Researcher: The target is a bacterial PemK/MazF family toxin from a type II toxin-antitoxin system.

Target sequence: MTTAAMRRGDVWLARLDKIRPLVVLTRDPLASILNAVIAAPITSTVRNLSTEVAVGPDDGVRVRSVANLDNVQLVARSRLVRRVGRVKPTTMRAICEALATAVDCG

Starting minibinder sequence: SRAELAIDILEFLWKKFPGMKSPAAVRALNKYLRGEIDKEEMLRIAKKQGVSEKTLKEIAKMNIEEFRKLMEEFEKELKAAS

Modelled complex:
């Protein structure tokens, strides 16, 4: 089975409770290899939390939204429908900081 | 980096506790291990974040030393991968 090219920071539509965009967080090259990836869902419902990161048209998300690092989940590759964008480097750095905050592992 | 550590700990804990779904639940566990909250508060947060009843029962049975030993296993796996 040919593995679709998938990279950390890609924004994909996925079949979750409904079709939702998500941003891939699993490190390269594993993101292109593994049967499941860690990803944060993207939602237009903004709560202004430190674990939410703004995403918008420059990231491939038409409606100004947030990536929700409190709801990071493991998503099977088979649930990923199509790639709609890729977050900017500045957005990715903010996502990484928000994830570290959400886990509070240090 | 802190983000990479966060990803690694999520992957480890989700493998050990398949019903654990949430970074907020992992954050509560970390706070409990540091003595910032008690076990009941940690479990309350985990339940609110959708951690399965099976996983909550498993976590409730573990004392703090068992959790520390689990985190030592994580650290050994992380070091062995370097």
């Amino acid at each position: 089975m040919t593995t679709a090219a998938m990279r950390r920071g890609d924004v994909w539509l996925a079949r979750l409770d409904k079709i939702r965009p998500l941003v891939v967080l699993t490190r390269d090259p594993l993101a292109s290899i593994l049967n499941a990836v860690i990803a944060a869902p993207i939602t237009s419902t903004v709560r202004n939390l430190s674990t939410e990161v703004a995403v918008g048209p420059d990231d491939g998300v038409r409606v100004r939204s947030v990536a929700n690092l409190d709801n990071v989940q493991l998503v099977a590759r088979s649930r990923l429908v199509r790639r709609v964008g890729r977050v900017k480097p500045t957005t990715m750095r903010a996502i990484c900081e928000a994830l570290a905050t959400a886990v509070d592992c240090g | 980096s802190r983000a990479e550590l966060a990803i690694d700990i999520l992957e480890f804990l989700w493998k050990k506790f398949p019903g654990m779904k949430s970074p907020a639940a992992v954050r509560a566990l970390n706070k409990y291990l540091r003595g910032e909250i008690d076990k009941e508060e940690m479990l309350r947060i985990a339940k609110k974040q959708g951690v399965s009843e099976k996983t909550l029962k498993e976590i409730a049975k573990m004392n703090i030393e068992e959790f520390r030993k689990l985190m030592e296993e994580f650290e050994k796996e992380l070091k062995a991968a370097s």

Modeller: All structures and binding outcomes here are computed predictions, not measurements.

Researcher: Does the binder edit I7V bring about stronger binding than the starting design's?

Modeller: No, predicted binding weakens, so the start remains the incumbent. Valine trims one carbon from a side chain in the binder's first helix. Neither design can be placed reliably on the target, so contacts cannot explain the loss.

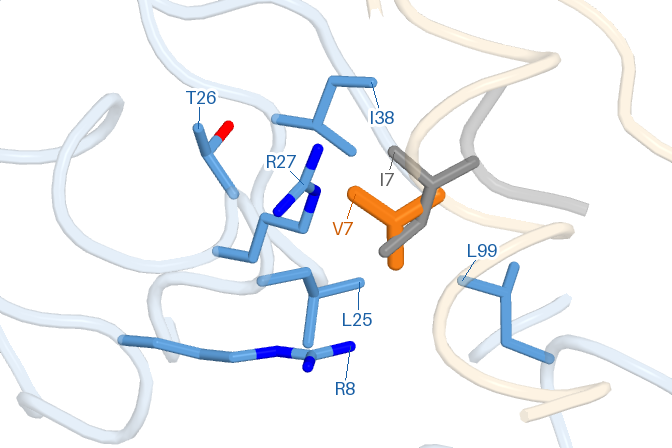
I7V near target L25, I38 and L99, with the old side chain gray, the new one orange and target residues blue. Only one of the repeated predictions is pictured each time, with dashes for its possible hydrogen bonds; some don't hold up in repeat predictions, and the text doesn't count them.

Researcher: Is A3L/L5H an upgrade?

Modeller: No, a predicted downgrade, and it is dropped. In the first helix, position 3 gains bulk and position 5 becomes more polar. The binding arrangement stays uncertain, and neither edit can be blamed alone.

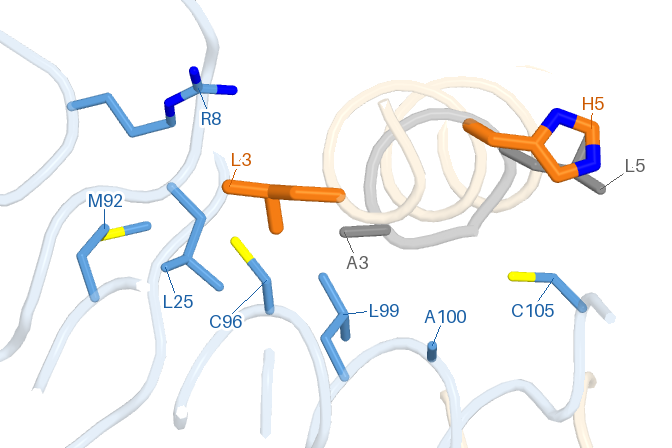
A3L/L5H, with target residues including C96, A100 and C105.

Researcher: Does the I7E/N30W variant lose affinity for the target?

Modeller: Yes, modelled affinity is lost, and the start stays. The pair puts a negative charge in the first helix and a large aromatic ring in the second. Without a dependable pose, the cause remains open.

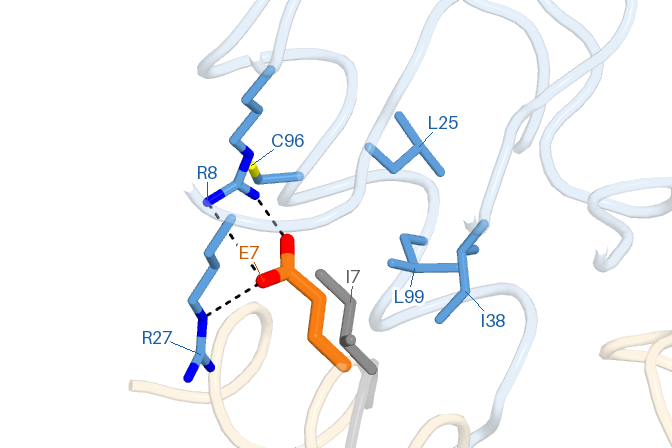
I7E, with target residues including R8, L25 and L99.

Researcher: Is E11D/W14F harmful or helpful?

Modeller: Helpful, by the predictions, and it becomes the incumbent. A well-defined pose now emerges. On the binder's first helix, D11 rests against target I38, while F14 lies on target strand residues I38, Q73 and L74. Both edits shrink a side chain while keeping its acidic or aromatic character, which may let the helix settle against the strands. The credit belongs to the pair.

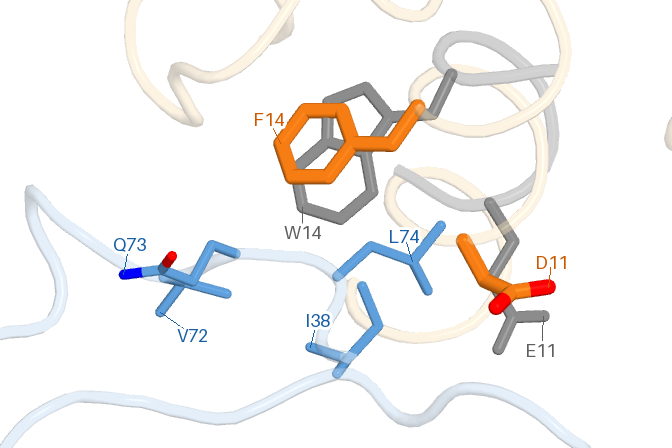
E11D/W14F, with target I38, V72, Q73 and L74.

Researcher: On this background, does I7V weaken or strengthen binding?

Modeller: Neither; predicted binding is about steady, so I7 stays. Isoleucine touches target L25, I38 and L99. Valine keeps the first two and trades L99 for T26, while binder A6 picks up target L99. The packing seems to be redistributed with little net change.

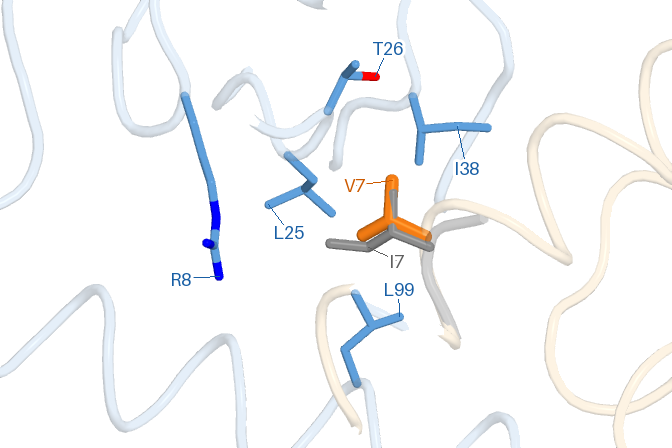
I7V, with target residues including L25, T26, I38 and L99.

Researcher: Does I64L give stronger binding than the incumbent's?

Modeller: No; computed binding roughly matches, and the edit is left out. Position 64 lies in the binder's fifth helix, where neither isomer keeps in contact with the target, which fits the lack of effect.

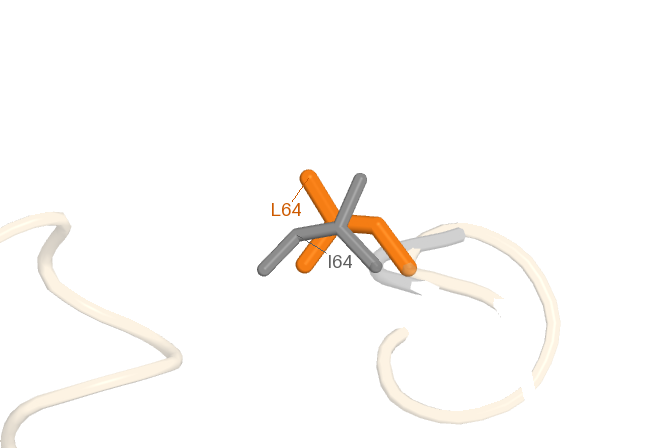
I64L, with no target residue close enough to be drawn.

Researcher: Is A6W/I7Q an upgrade?

Modeller: No, a large predicted downgrade, and the incumbent stands. Binder A6 sits against target V103, and I7 against the hydrophobic L25, I38 and L99, but the variant has no reliable placement. Tryptophan may be too bulky for the space, or glutamine too polar for that patch; this trial cannot separate them.

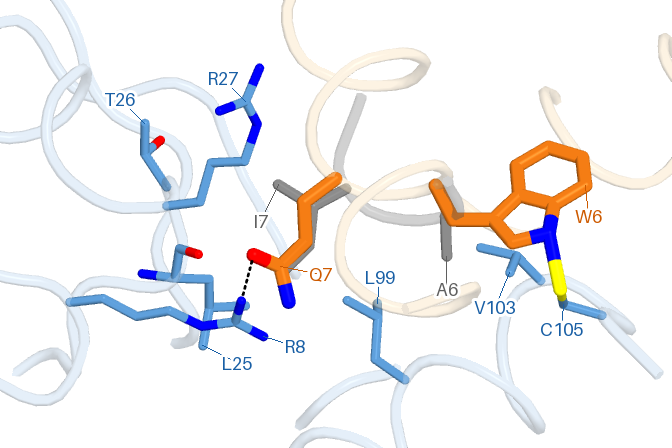
A6W/I7Q, with target residues including L25, L99 and V103.

Researcher: Does the R27F variant lose affinity?

Modeller: Yes, much of its predicted affinity, so arginine stays. Binder R27, in the second helix, lies along target A102, V103 and D104, where a helix ends. With phenylalanine the pose becomes uncertain. A flexible, positive side chain plausibly suits that helix end and its acidic neighbour better than a rigid, nonpolar ring.

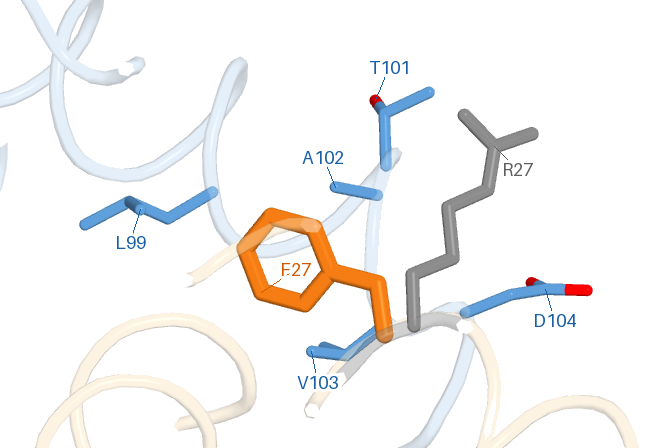
Binder R27F, with target residues including A102, V103 and D104.

Researcher: Is L5I/F14L harmful or helpful?

Modeller: Harmful, according to the prediction, and neither edit is kept. In the incumbent, L5 touches target C105 and F14 covers target I38, Q73 and L74. The variant cannot be positioned with confidence. Leucine may cover the strands less well than a flat ring, although the beta-branched isoleucine at position 5 could also contribute.

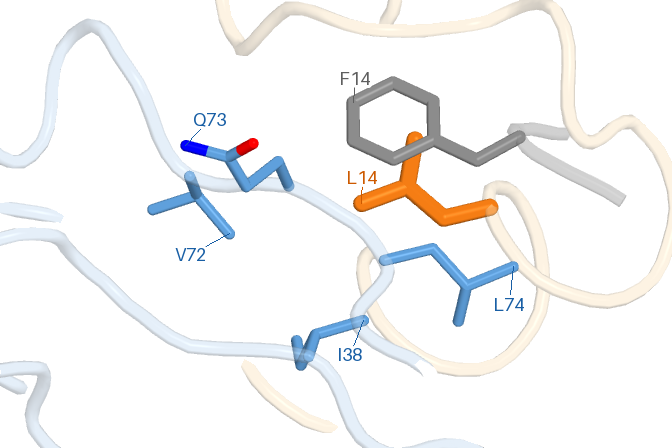
F14L, with target I38, V72, Q73 and L74.

Researcher: Does L5W weaken or strengthen binding?

Modeller: Neither; modelled binding holds about level, and L5 stays. Both side chains touch target C105. Binder R2 also reaches C105 in the variant, and binder A6 reaches target L99, but these added contacts bring no clear benefit. Position 5 appears to tolerate bulk without rewarding it.

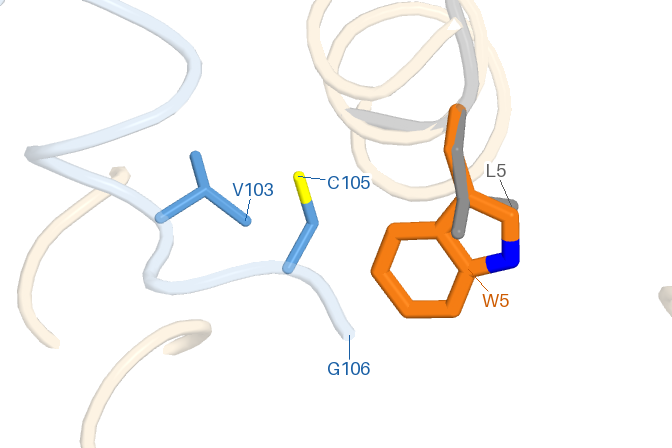
L5W, with target V103, C105 and G106.

Researcher: Does L10V bring about stronger binding than the incumbent's?

Modeller: Yes, stronger binding is predicted, and the edit is carried forward. Leucine leans on target V103, whereas valine meets I38 and L99, between a target strand and helix. Contacts shift along the binder's first helix: A3 gains target E97, and A6 exchanges target V103 for A100 and C105. Binder E4 loses its salt bridge to target R8, and binder L5 leaves C105. The shorter side chain may let the helix seat better, outweighing those losses.

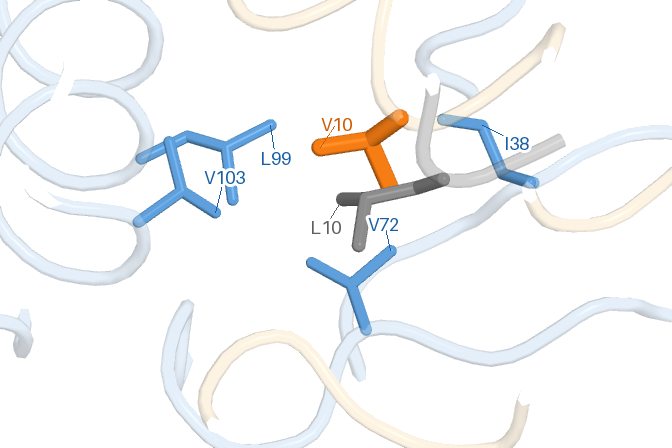
L10V, with target I38, V72, L99 and V103.

Researcher: Is I7Q, on its own, an upgrade?

Modeller: No, a steep predicted downgrade, and it is discarded. Binder I7 now nestles against target R8, L25, C96 and L99, while the glutamine variant finds no clear pose. This site is mostly nonpolar, so an amide probably gives up water without finding good hydrogen-bond partners.

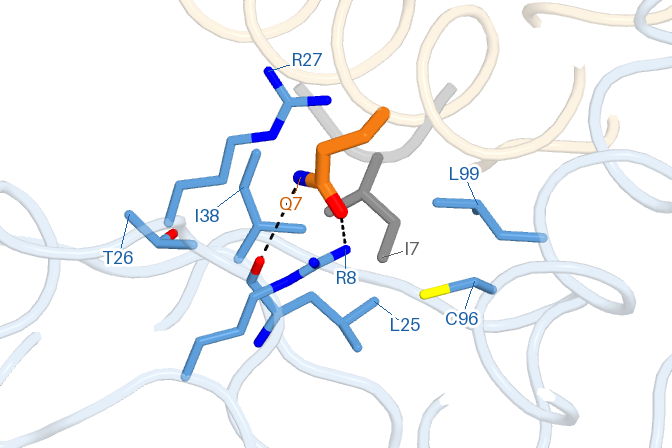
I7Q, with target residues including R8, L25, C96 and L99.

Researcher: Does the V10L/D11A variant lose affinity?

Modeller: Yes, computed affinity falls, so V10 and D11 remain. Leucine at position 10 keeps target L99 but swaps I38 for V103. Alanine at 11 still touches target I38 but loses aspartate's packing and hydrogen bond with target T26. The earlier contacts of binder E4 and L5 return, and binder R2 bonds to the backbone of target A100, while A3 and A6 give up their recent gains. Undoing L10V could explain the loss, so the separate cost of D11A is unknown.

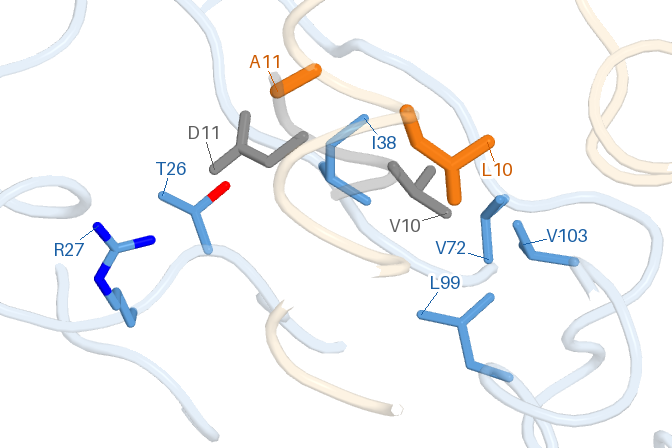
V10L/D11A, with target residues including T26, I38, L99 and V103.

Researcher: Is N30G harmful or helpful?

Modeller: Harmful, as modelled, and N30 is retained. From the binder's second helix, asparagine hydrogen-bonds to the backbone of target V103. Glycine makes no lasting contact, and binder R34 also loses its bond to the backbone of target D104. Losing both probably loosens this edge of the interface, and glycine may destabilize the helix too.

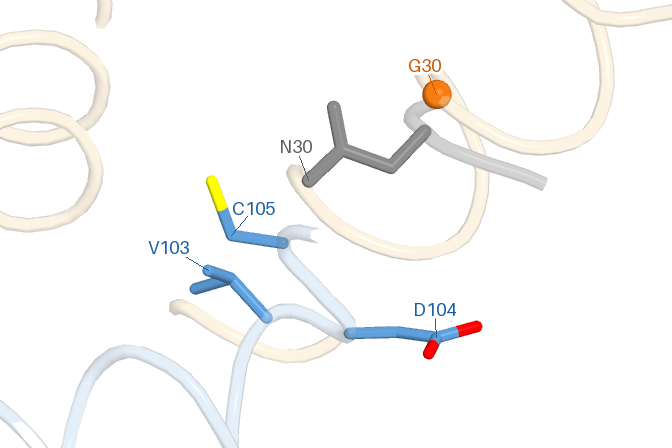
N30G, with target V103, D104 and C105.

Researcher: Does I7P/V10L weaken or strengthen binding?

Modeller: It greatly weakens predicted binding, leaving the incumbent in place. Binder I7 and V10 together cover target R8, L25, I38, C96 and L99, but the variant has no trustworthy pose. Proline lacks the backbone hydrogen that a helix needs and may distort this one, though it arrives with a leucine already disfavored at position 10.

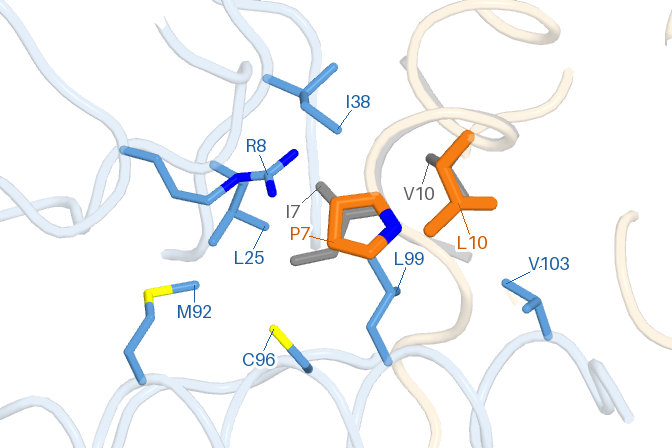
I7P/V10L laid onto the incumbent's pose, with target residues including L25, I38, C96 and L99.

Researcher: With V10 in place, does I7V bring about stronger binding?

Modeller: Yes, predicted binding strengthens, making this the incumbent. Valine keeps isoleucine's contacts with target L25, C96 and L99 and drops the one with R8. The same edit is unfavorable in the starting design and neutral after E11D/W14F. Only L10V separates that neutral trial from this one, so the preferred size at position 7 depends on its neighbour one turn away, perhaps because the reseated helix leaves less room.

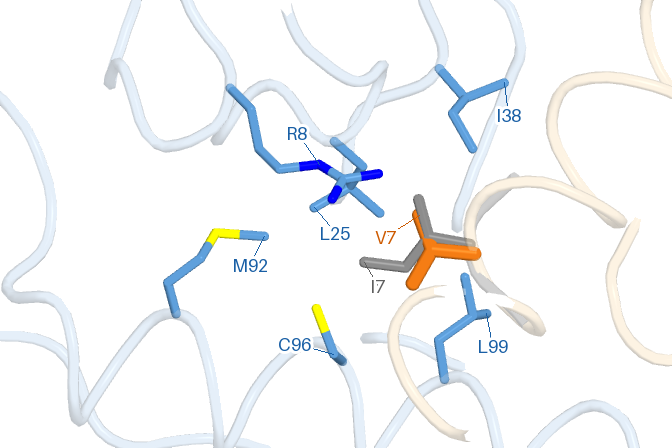
I7V, with target residues including R8, L25, C96 and L99.

Researcher: Is A6G an upgrade?

Modeller: No, a major predicted downgrade, so A6 stays. Its methyl group fits against target A100 and C105, whereas glycine only grazes those two, L99 and V103. Binder D8 trades packing for a salt bridge with target R27, and binder K15 loses its hydrogen bond to the backbone of target A36. Alanine likely both fills a small space and steadies the helix.

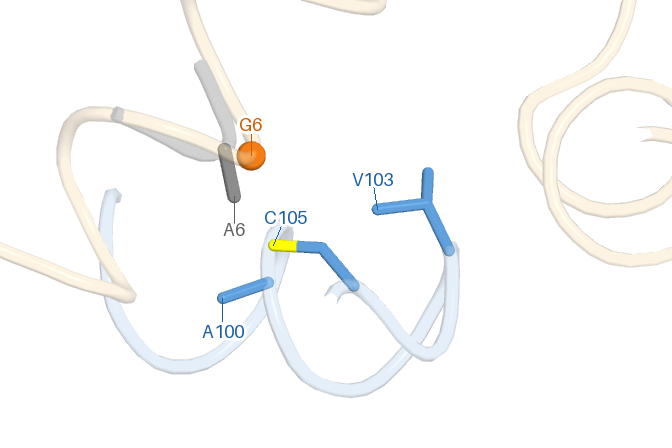
A6G, with target A100, V103 and C105.

Researcher: Does the I9L/K15H variant lose affinity?

Modeller: No, it gains predicted affinity, and both edits are kept. Like lysine, binder H15 touches target L74 and hydrogen-bonds to the backbone of A36, but it also meets the target's loop residue L34. Position 9 has no consistent target contact before or after, and binder V10 loses a contact with target V103. Histidine's added packing is a plausible cause, but leucine may help by favoring the helix, and neither edit is tested alone.

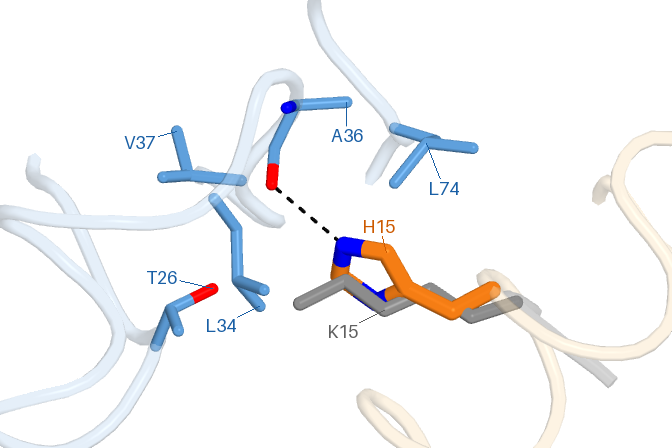
K15H, with target residues including L34, A36 and L74.

Researcher: Which design is best overall?

Modeller: The one carrying I7V/I9L/L10V/E11D/W14F/K15H. It is predicted to bind far better than the start, with a confidently modelled interface.

Its sequence is: SRAELAVDLVDFLFHKFPGMKSPAAVRALNKYLRGEIDKEEMLRIAKKQGVSEKTLKEIAKMNIEEFRKLMEEFEKELKAAS

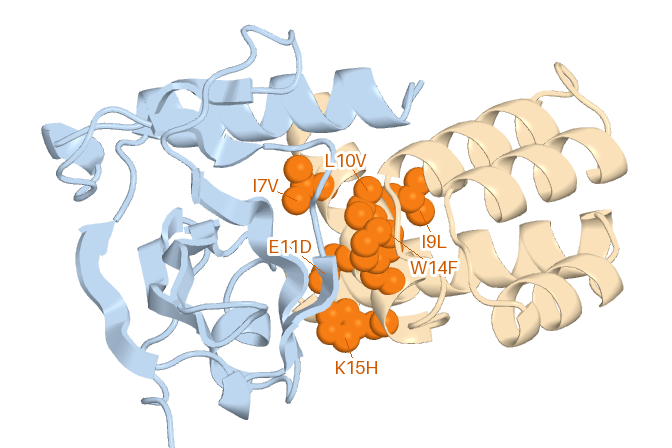
The whole final complex, with the target pale blue, the binder pale orange and side chains that differ from the start as orange spheres.

Researcher: What does this target want from a binder?

Modeller: The predictions favor a first helix with a compact, nonpolar face: A6 against target A100 and C105, V7 against L25, C96 and L99, and V10 against I38 and L99. Valine at 7 pays off only once position 10 is also valine. Further along, they favor a short acid at 11 that bonds to target T26 and R27, phenylalanine at 14 over target I38, V72 and Q73, and histidine at 15 by target L34, A36 and L74, though those three preferences come from paired edits.

Polar contacts border this core. Binder D8 forms a salt bridge with target R8, and binder R27, N30 and R34 hold the target's V103 and D104 through packing, backbone hydrogen bonds and a salt bridge.

The predictions disfavor glycine at binder positions 6 and 30, glutamine at 7, leucine at 10 and phenylalanine at 27. Paired edits also cast doubt on tryptophan at 6 and on glutamate or proline at 7.